User: The target is a Leptospira protein annotated as polyketide cyclase/dehydrase and lipid transport: MSKTKNTKHISVTIPVAQKVAYEYLSEPKYFPEWASGLCKSISPLGNGEWSIDSPMGQLTAKFTDTNPYGILDHYVIFSPENISYNPLRIIENGEGSELIFTLFQTEGMTPEKFEEDSDWIKKDLEELKGILINKFAH

The starting nanobody is: EVQLLESGGGEVQPGGSLRLSCAASGFTLSNYFMHWYRQAPGKQREWVSTITYQGAALYAESVKGRFTISRDNAKNTLYLQMSSLRAEDTAVYYCARSPNPRLSHLVWGQGTLVTVKP

Folding the sequences together gives this model.
Amino acid sequence: MSKTKNTKHISVTIPVAQKVAYEYLSEPKYFPEWASGLCKSISPLGNGEWSIDSPMGQLTAKFTDTNPYGILDHYVIFSPENISYNPLRIIENGEGSELIFTLFQTEGMTPEKFEEDSDWIKKDLEELKGILINKFAH
Amino acid sequence: EVQLLESGGGEVQPGGSLRLSCAASGFTLSNYFMHWYRQAPGKQREWVSTITYQGAALYAESVKGRFTISRDNAKNTLYLQMSSLRAEDTAVYYCARSPNPRLSHLVWGQGTLVTVKP
């Protein structure tokens, strides 16, 4: 039985209106632009699934449907038994937005690796912030 | 400080077998996605196999059924068991570490040459 996992919420504040940022981030065709370390290109497979070309070969991604709540959760499928859940949310922060990723310490992950992953996620979110600023904050 | 050292390459006849090893130092191998890549002369480096944190194995279609990725956590060592080798498997084989499944920022070993004689 799985118990609850240790959790970190990693976030960045972005000077781009939440609705504008959500519209960009929620479209799978833009995934290669902001998840470039994983996704070199993306194409639809049907039924809400997408083929992604990655440094580890072809993978499948599944995205949350468009919604009014800022939910950007997505899944990366390595195998039927090995699926990565990526909780990602964007909420209003004044005239801008707050982008929040939730990281879980999976079973067997050391505290050092958990901290390293958190640091990498922060770097990814800072890069994404820069992309949004360049596109939309003028 | 982080190092990956491949060994076990050599010459082999078609249909033969080799086991490649990758000794890791400076990190705990089982906490990372670990990979094998290969590069044939004049070709781009291509992905061969991955083992995940949980020990699940992924393979390129061209090697599925012939190659087996594994690890020995006590020795901090990654392996590639290659069977039914073909001329097109001739390449320099590289072991690699990635920091997480969403990043392609790989740390590479020096490589070990596998030659399958025609």
């Amino acid at each position: 039985m799985s118990k609850t996992k240790n959790t970190k919420h990693i976030s960045v504040t972005i000077p781009v209106a939440q609705k504008v940022a959500y519209e960009y981030l929620s479209e799978p065709k833009y995934f290669p632009e902001w998840a470039s370390g994983l996704c070199k290109s993306i194409s639809p497979l049907g039924n809400g699934e997408w083929s992604i070309d990655s440094p580890m070969g072809q993978l499948t991604a599944k995205f949350t449907d468009t919604n009014p709540y800022g939910i950007l959760d997505h899944y990366v499928i390595f195998s039927p038994e090995n699926i990565s859940y990526n909780p990602l949310r964007i909420i209003e922060n004044g005239e801008g937005s707050e982008l929040i990723f939730t990281l879980f310490q999976t079973e067997g992950m050391t505290p050092e690796k958990f901290e390293e992953d958190s640091d990498w996620i922060k770097k990814d979110l800072e890069e994404l912030k820069g992309i949004l600023i360049n596109k939309f904050a003028h | 400080e982080v190092q990956l050292l491949e060994s076990g390459g050599g010459e082999v006849q078609p249909g033969g077998s080799l086991r490649l090893s990758c000794a890791a130092s400076g990190f705990t191998l089982s906490n990372y996605f670990m990979h094998w890549y290969r590069q044939a002369p004049g070709k781009q480096r291509e992905w061969v196999s991955t083992i995940t944190y949980q020990g699940a194995a992924l393979y390129a279609e061209s090697v599925k059924g012939r190659f087996t990725i594994s690890r020995d956590n006590a020795k901090n060592t990654l392996y590639l068991q290659m069977s039914s080798l073909r001329a097109e498997d001739t390449a320099v084989y590289y072991c690699a570490r990635s920091p997480n499944p969403r990043l392609s920022h790989l740390v590479w070993g020096q490589g070990t040459l596998v030659t399958v004689k025609p």

Where do they meet?

Model: The modelled site includes a hydrophobic patch around target Met56 and Phe78, bordered by Gly37, Leu38, Asn82 and Ser84, and a helix bearing Lys113, Glu116, Asp117 and Trp120. Numbering is sequential along each chain, with no antibody scheme. All structures and binding outcomes here are computer predictions, not measurements.

User: What do F33E and Q54S do to the start?

Model: The pair is computed to be unfavorable. Binder Phe33 in CDR1 originally rests against target Met56 and Phe78, while Gln54 in CDR2 hydrogen-bonds to target Asn82. The variant cannot be placed reliably, so its contacts are unknown. The start remains the current lead.

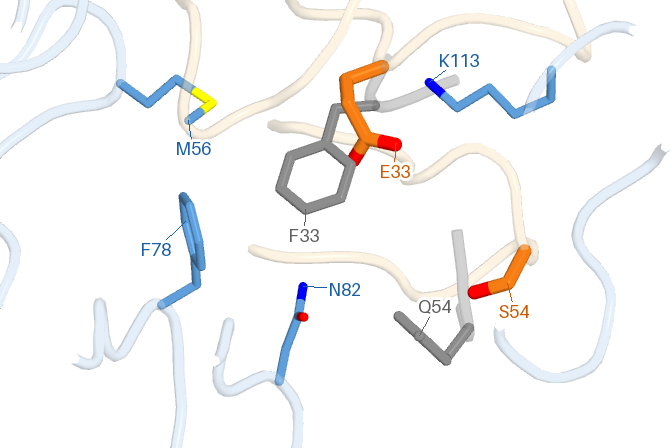
F33E and Q54S near target Met56, Phe78 and Asn82, with old side chains gray, new ones orange and target residues blue. Here and below, any dashes link polar atoms that lie close in one sampled model; only those that persist from model to model count as bonds in the text.

User: And N31Q with S104Y?

Model: This step is computed to be favorable and becomes the current lead. Binder Gln31 keeps asparagine's contact with target Lys113 and adds hydrogen bonds to it and to the backbone of target Gly108 and Thr110. In CDR3, Tyr104 lies against target Gly37 and Pro55, where serine had no lasting contact. Greater reach may help at either position.

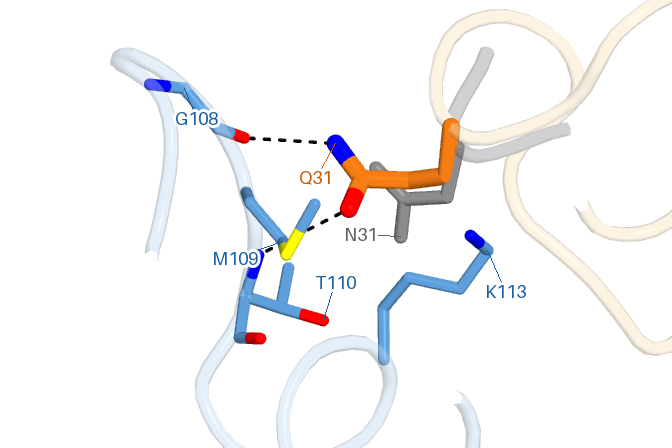
N31Q beside target Gly108, Thr110 and Lys113.

User: How about F33N with L58Q?

Model: Together they are computed to be strongly unfavorable. Binder Asn33 leaves the hydrophobic patch and only grazes target Asn82. In CDR2, Gln58 keeps leucine's contact with target Phe78 and hydrogen-bonds to its backbone, but the nanobody shifts, and its Thr52 and Ala56 lose contacts with target Asn82.

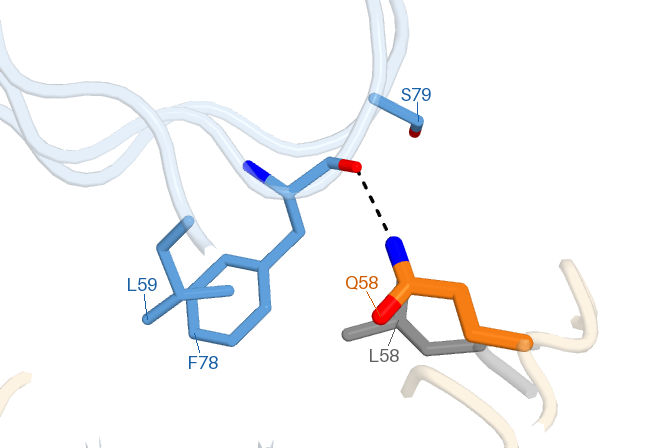
L58Q beside target Leu59, Phe78 and Ser79.

User: What about R102N and Y104N in CDR3?

Model: They are computed to be roughly neutral and are not kept. Binder residue 102 trades a salt bridge to target Asp124 and contact with Ile121 for contact with Gly37, and residue 104 loses most of its packing. Binder Leu103 picks up target Pro55, which may compensate.

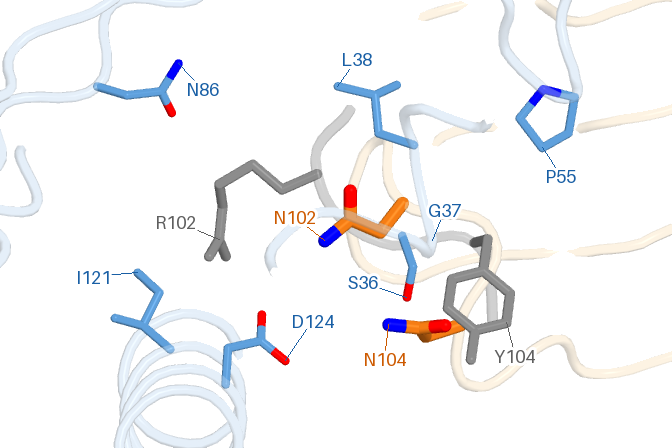
R102N and Y104N near target Gly37, Pro55, Ile121 and Asp124.

User: What does F33A do?

Model: The replacement is computed to be unfavorable. Alanine reaches neither target Met56 nor Phe78. New contacts from binder Arg97 and Leu103 to the helix do not make up the difference, suggesting that covering the patch matters.

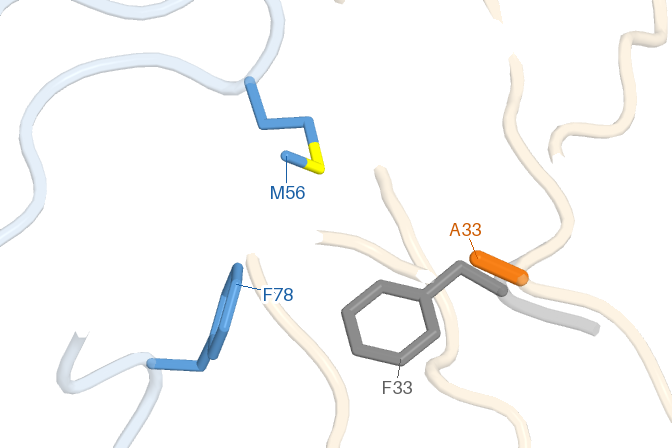
F33A beside target Met56 and Phe78.

User: And Y32K with P99K?

Model: The two lysines are computed to be unfavorable. Binder Tyr32 lies against target Lys113 and hydrogen-bonds to Glu116, whereas lysine offers only a salt bridge to Glu116. In CDR3, Lys99 still touches target Trp120 but loses proline's backbone hydrogen bond to target Lys113. Losing both contacts with Lys113 may outweigh the charge pairing.

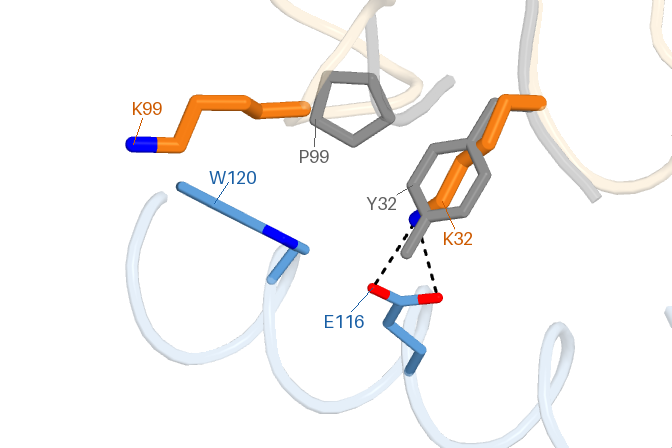
Y32K and P99K near target Glu116 and Trp120, with the old binder overlaid on the new pose.

User: How do Y32I and L58T fare?

Model: They are computed to be strongly unfavorable, with no dependable placement of the nanobody. These shorter or differently branched side chains may disturb binder Tyr32's contacts on the helix and Leu58's on target Phe78, but there are no new contacts to confirm it.

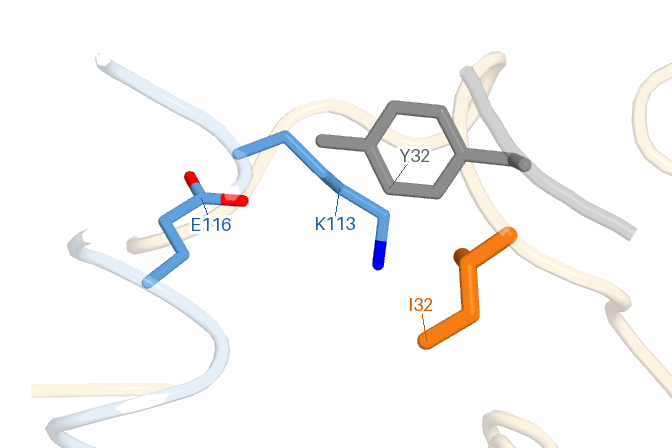
Y32I beside target Lys113 and Glu116.

User: What about F33N alone?

Model: This is computed to be strongly unfavorable even without L58Q. Binder Asn33 merely brushes target Met56 and loses Phe78. A small polar amide probably suits this greasy surface poorly, and the cost of shedding its water could explain why it fares worse than alanine.

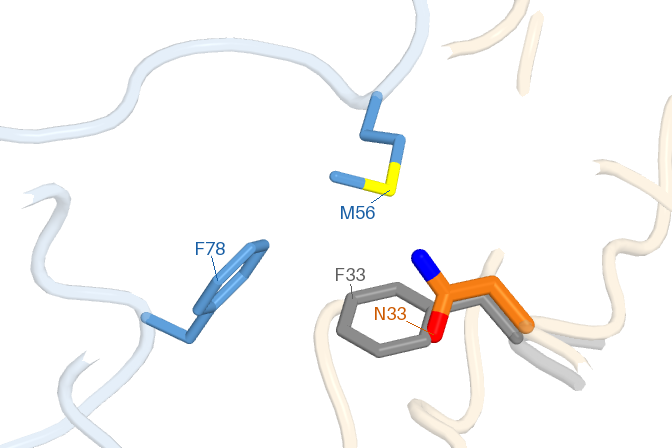
F33N beside target Met56 and Phe78.

User: And Q31D with A56G?

Model: The step is computed to be unfavorable. Binder Asp31 still contacts target Thr110 and Lys113 but lacks Gln31's hydrogen bonds to Gly108 and Lys113. In CDR2, glycine removes the methyl group resting on target Asn82. Either loss could contribute.

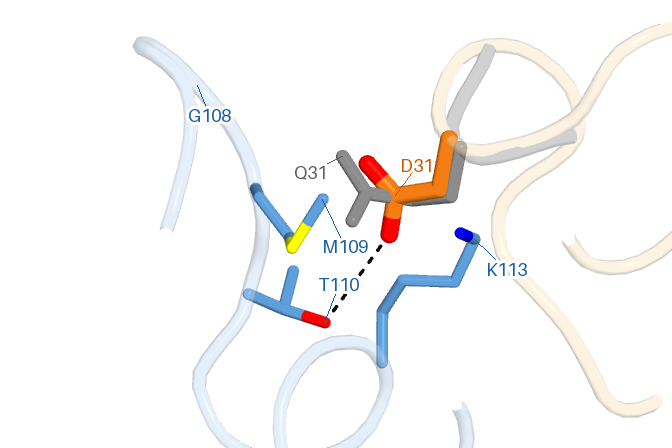
Q31D beside target Gly108, Thr110 and Lys113.

User: What does L58F change?

Model: The computed outcome is about even, so leucine stays. The ring extends beyond target Phe78 to Met56 and Asn82, but binder Thr52 and Ala56 lose their own contacts with Asn82. The gains and losses may cancel.

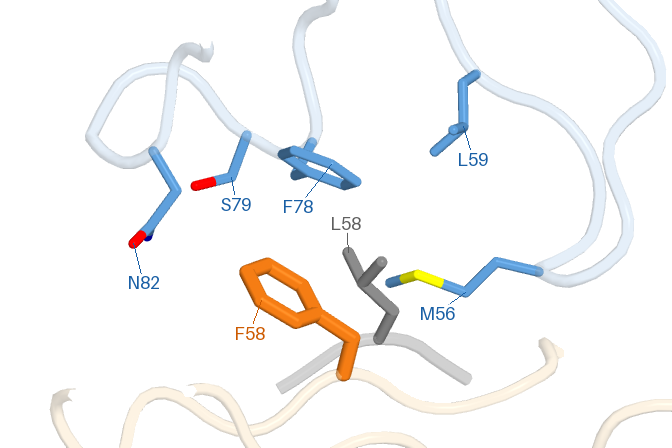
L58F among target Met56, Phe78 and Asn82.

User: How about Y53K in CDR2?

Model: Lysine here is computed to be unfavorable. Binder Tyr53 only skims target Thr106, so little direct contact is lost. The new positive charge sits near target Lys113, making repulsion a plausible cause.

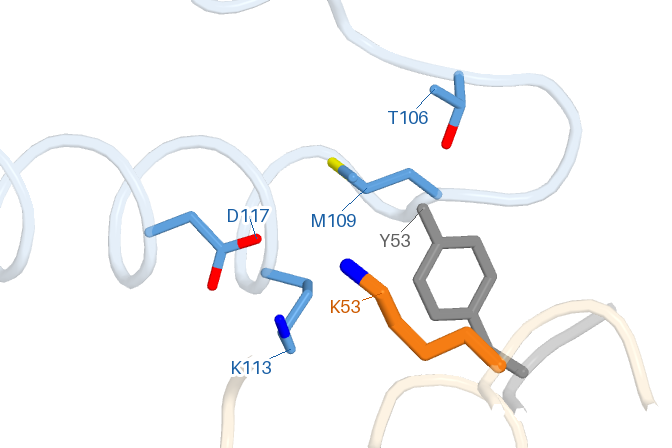
Y53K near target Thr106 and Lys113.

User: And Y32L with Y53H?

Model: This pair is computed to be strongly unfavorable and yields no trustworthy arrangement. Leucine cannot supply binder Tyr32's side-chain hydrogen bond to target Glu116, though its effect cannot be separated from that of the histidine.

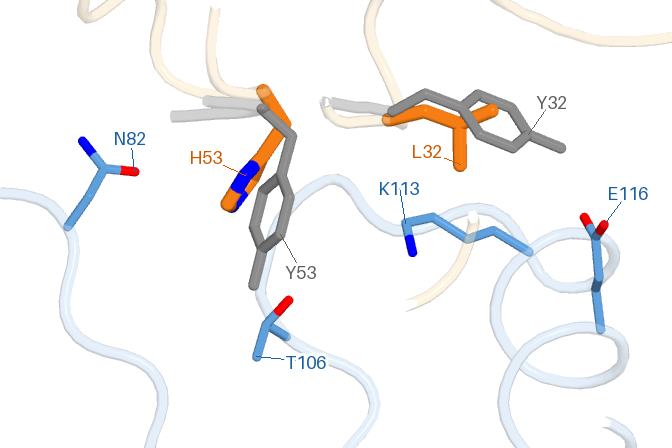
Y32L and Y53H near target Thr106, Lys113 and Glu116.

User: What does P101E do in CDR3?

Model: It is computed to be favorable and joins N31Q and S104Y in the current lead. Binder Glu101 retains proline's contact with target Phe78, adds Leu38 and hydrogen-bonds to Ser84. Its carbon stem and polar tip seem to suit the patch's edge. Binder Leu103 also gains a backbone-to-backbone hydrogen bond with target Gly37, so removing proline may let the loop settle differently.

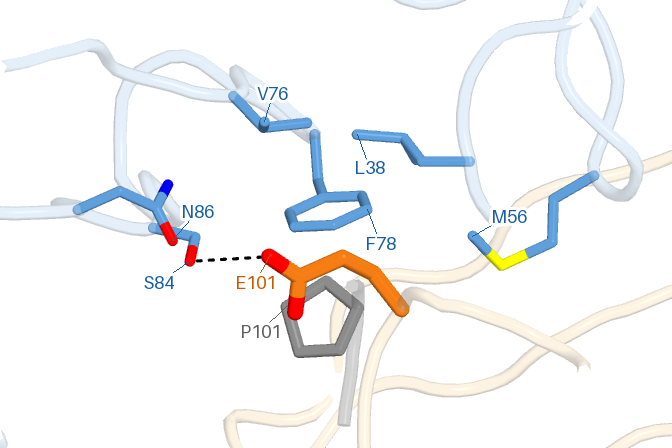
P101E among target Leu38, Phe78 and Ser84.

User: What about Y32R?

Model: Arginine is computed to be unfavorable. It replaces tyrosine's hydrogen bond to target Glu116 with a salt bridge and still lies along target Lys113, but now brings like charges together. That repulsion, and the loss of the CDR3 contacts just gained with target Leu38 and Gly37, may explain the result.

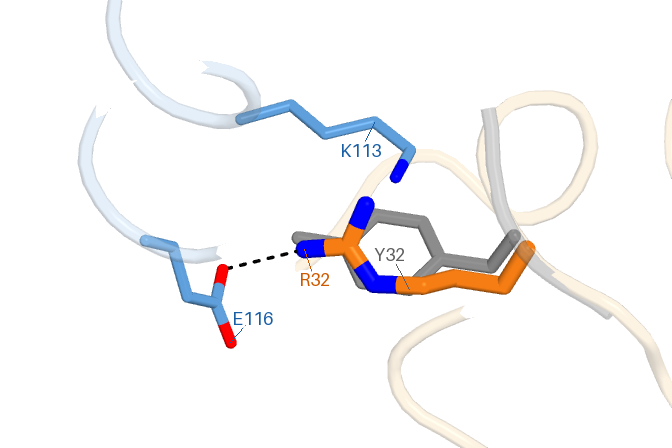
Y32R beside target Lys113 and Glu116.

User: And P99Q with R102H?

Model: The combination is computed to be favorable, and both enter the current lead. Binder Gln99 gives up the backbone hydrogen bond to target Lys113 but bonds to Glu116, Asp117 and Trp120, as suits an amide that can both donate and accept. Binder His102 settles against target Gly37 and Leu38, where arginine had only glancing contacts in the preceding lead. Neither replacement can be credited alone.

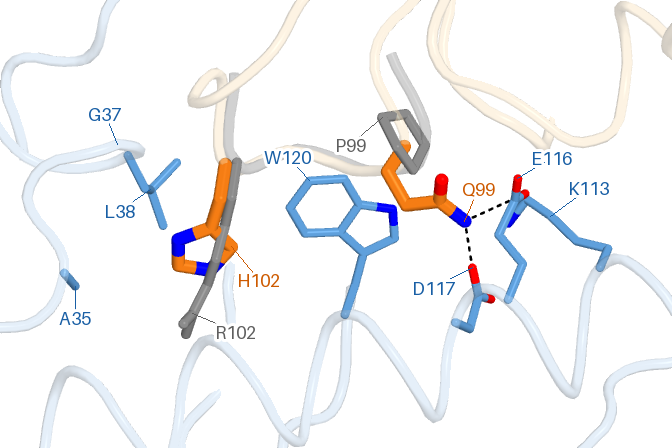
P99Q and R102H near target Gly37, Leu38, Glu116, Asp117 and Trp120.

User: How do Q31N and E101Y fare?

Model: They are computed to be strongly unfavorable. Binder Asn31 keeps much the same partners as glutamine, while Tyr101 touches target Phe78 but loses Leu38 and the hydrogen bond to Ser84. The contacts point toward binder position 101, although this step does not isolate it.

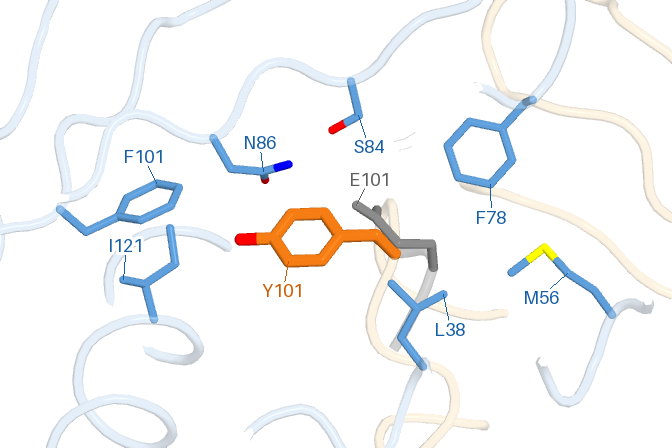
E101Y among target Leu38, Phe78 and Ser84.

User: What about Y32D with Y53R?

Model: These are computed to be unfavorable. Binder Asp32 forms a salt bridge with target Lys113 but loses tyrosine's bond to Glu116. Binder Arg53 pairs with target Asp117, yet puts positive charge near Lys113, which Tyr53 only grazed. Binder Gln31 and Gln99 each lose a hydrogen bond, so the new charges may disrupt more than they add.

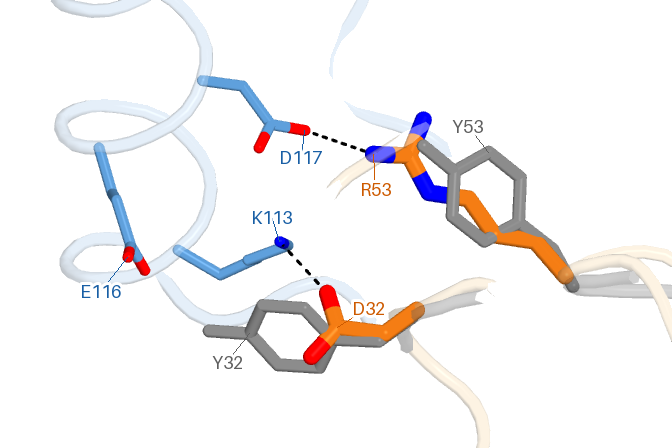
Y32D and Y53R near target Lys113, Glu116 and Asp117.

User: Which design ranks highest overall?

Model: The one carrying N31Q, P99Q, P101E, R102H and S104Y is computed to be far more favorable than the start, with a confidently predicted interface: EVQLLESGGGEVQPGGSLRLSCAASGFTLSQYFMHWYRQAPGKQREWVSTITYQGAALYAESVKGRFTISRDNAKNTLYLQMSSLRAEDTAVYYCARSQNEHLYHLVWGQGTLVTVKP

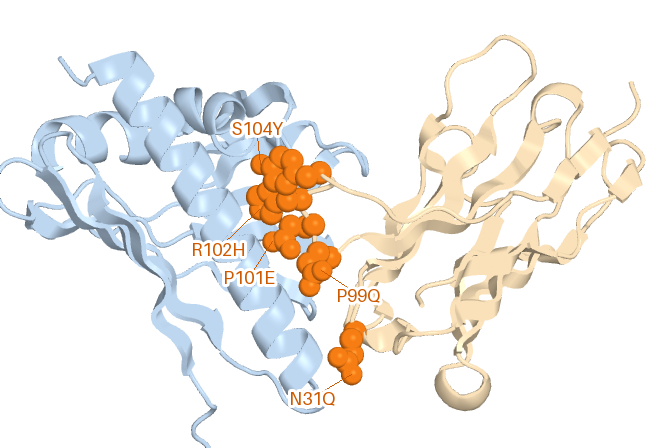
The final complex, with the target pale blue, the binder pale orange and side chains that differ from the start as orange spheres.

User: What does this target want from a binder?

Model: The predictions favor hydrophobic cover for target Met56 and Phe78, from binder Phe33 and from leucine or phenylalanine at 58, with framework Trp47 also against Met56. Along the target's helix and the loop before it, they favor neutral hydrogen-bonding residues: binder Gln31, Tyr32 and Gln99. At the patch's edge, they favor binder Glu101 reaching target Ser84, with binder His102 and Tyr104 against target Gly37. The support for binder positions 31, 99, 102 and 104 comes only from paired replacements.

They disfavor small or polar residues at binder position 33, positive charge at 32 or 53 beside target Lys113, and probably tyrosine at 101. Every variant that replaces binder Tyr32 is predicted to fare worse, even when it gains a salt bridge.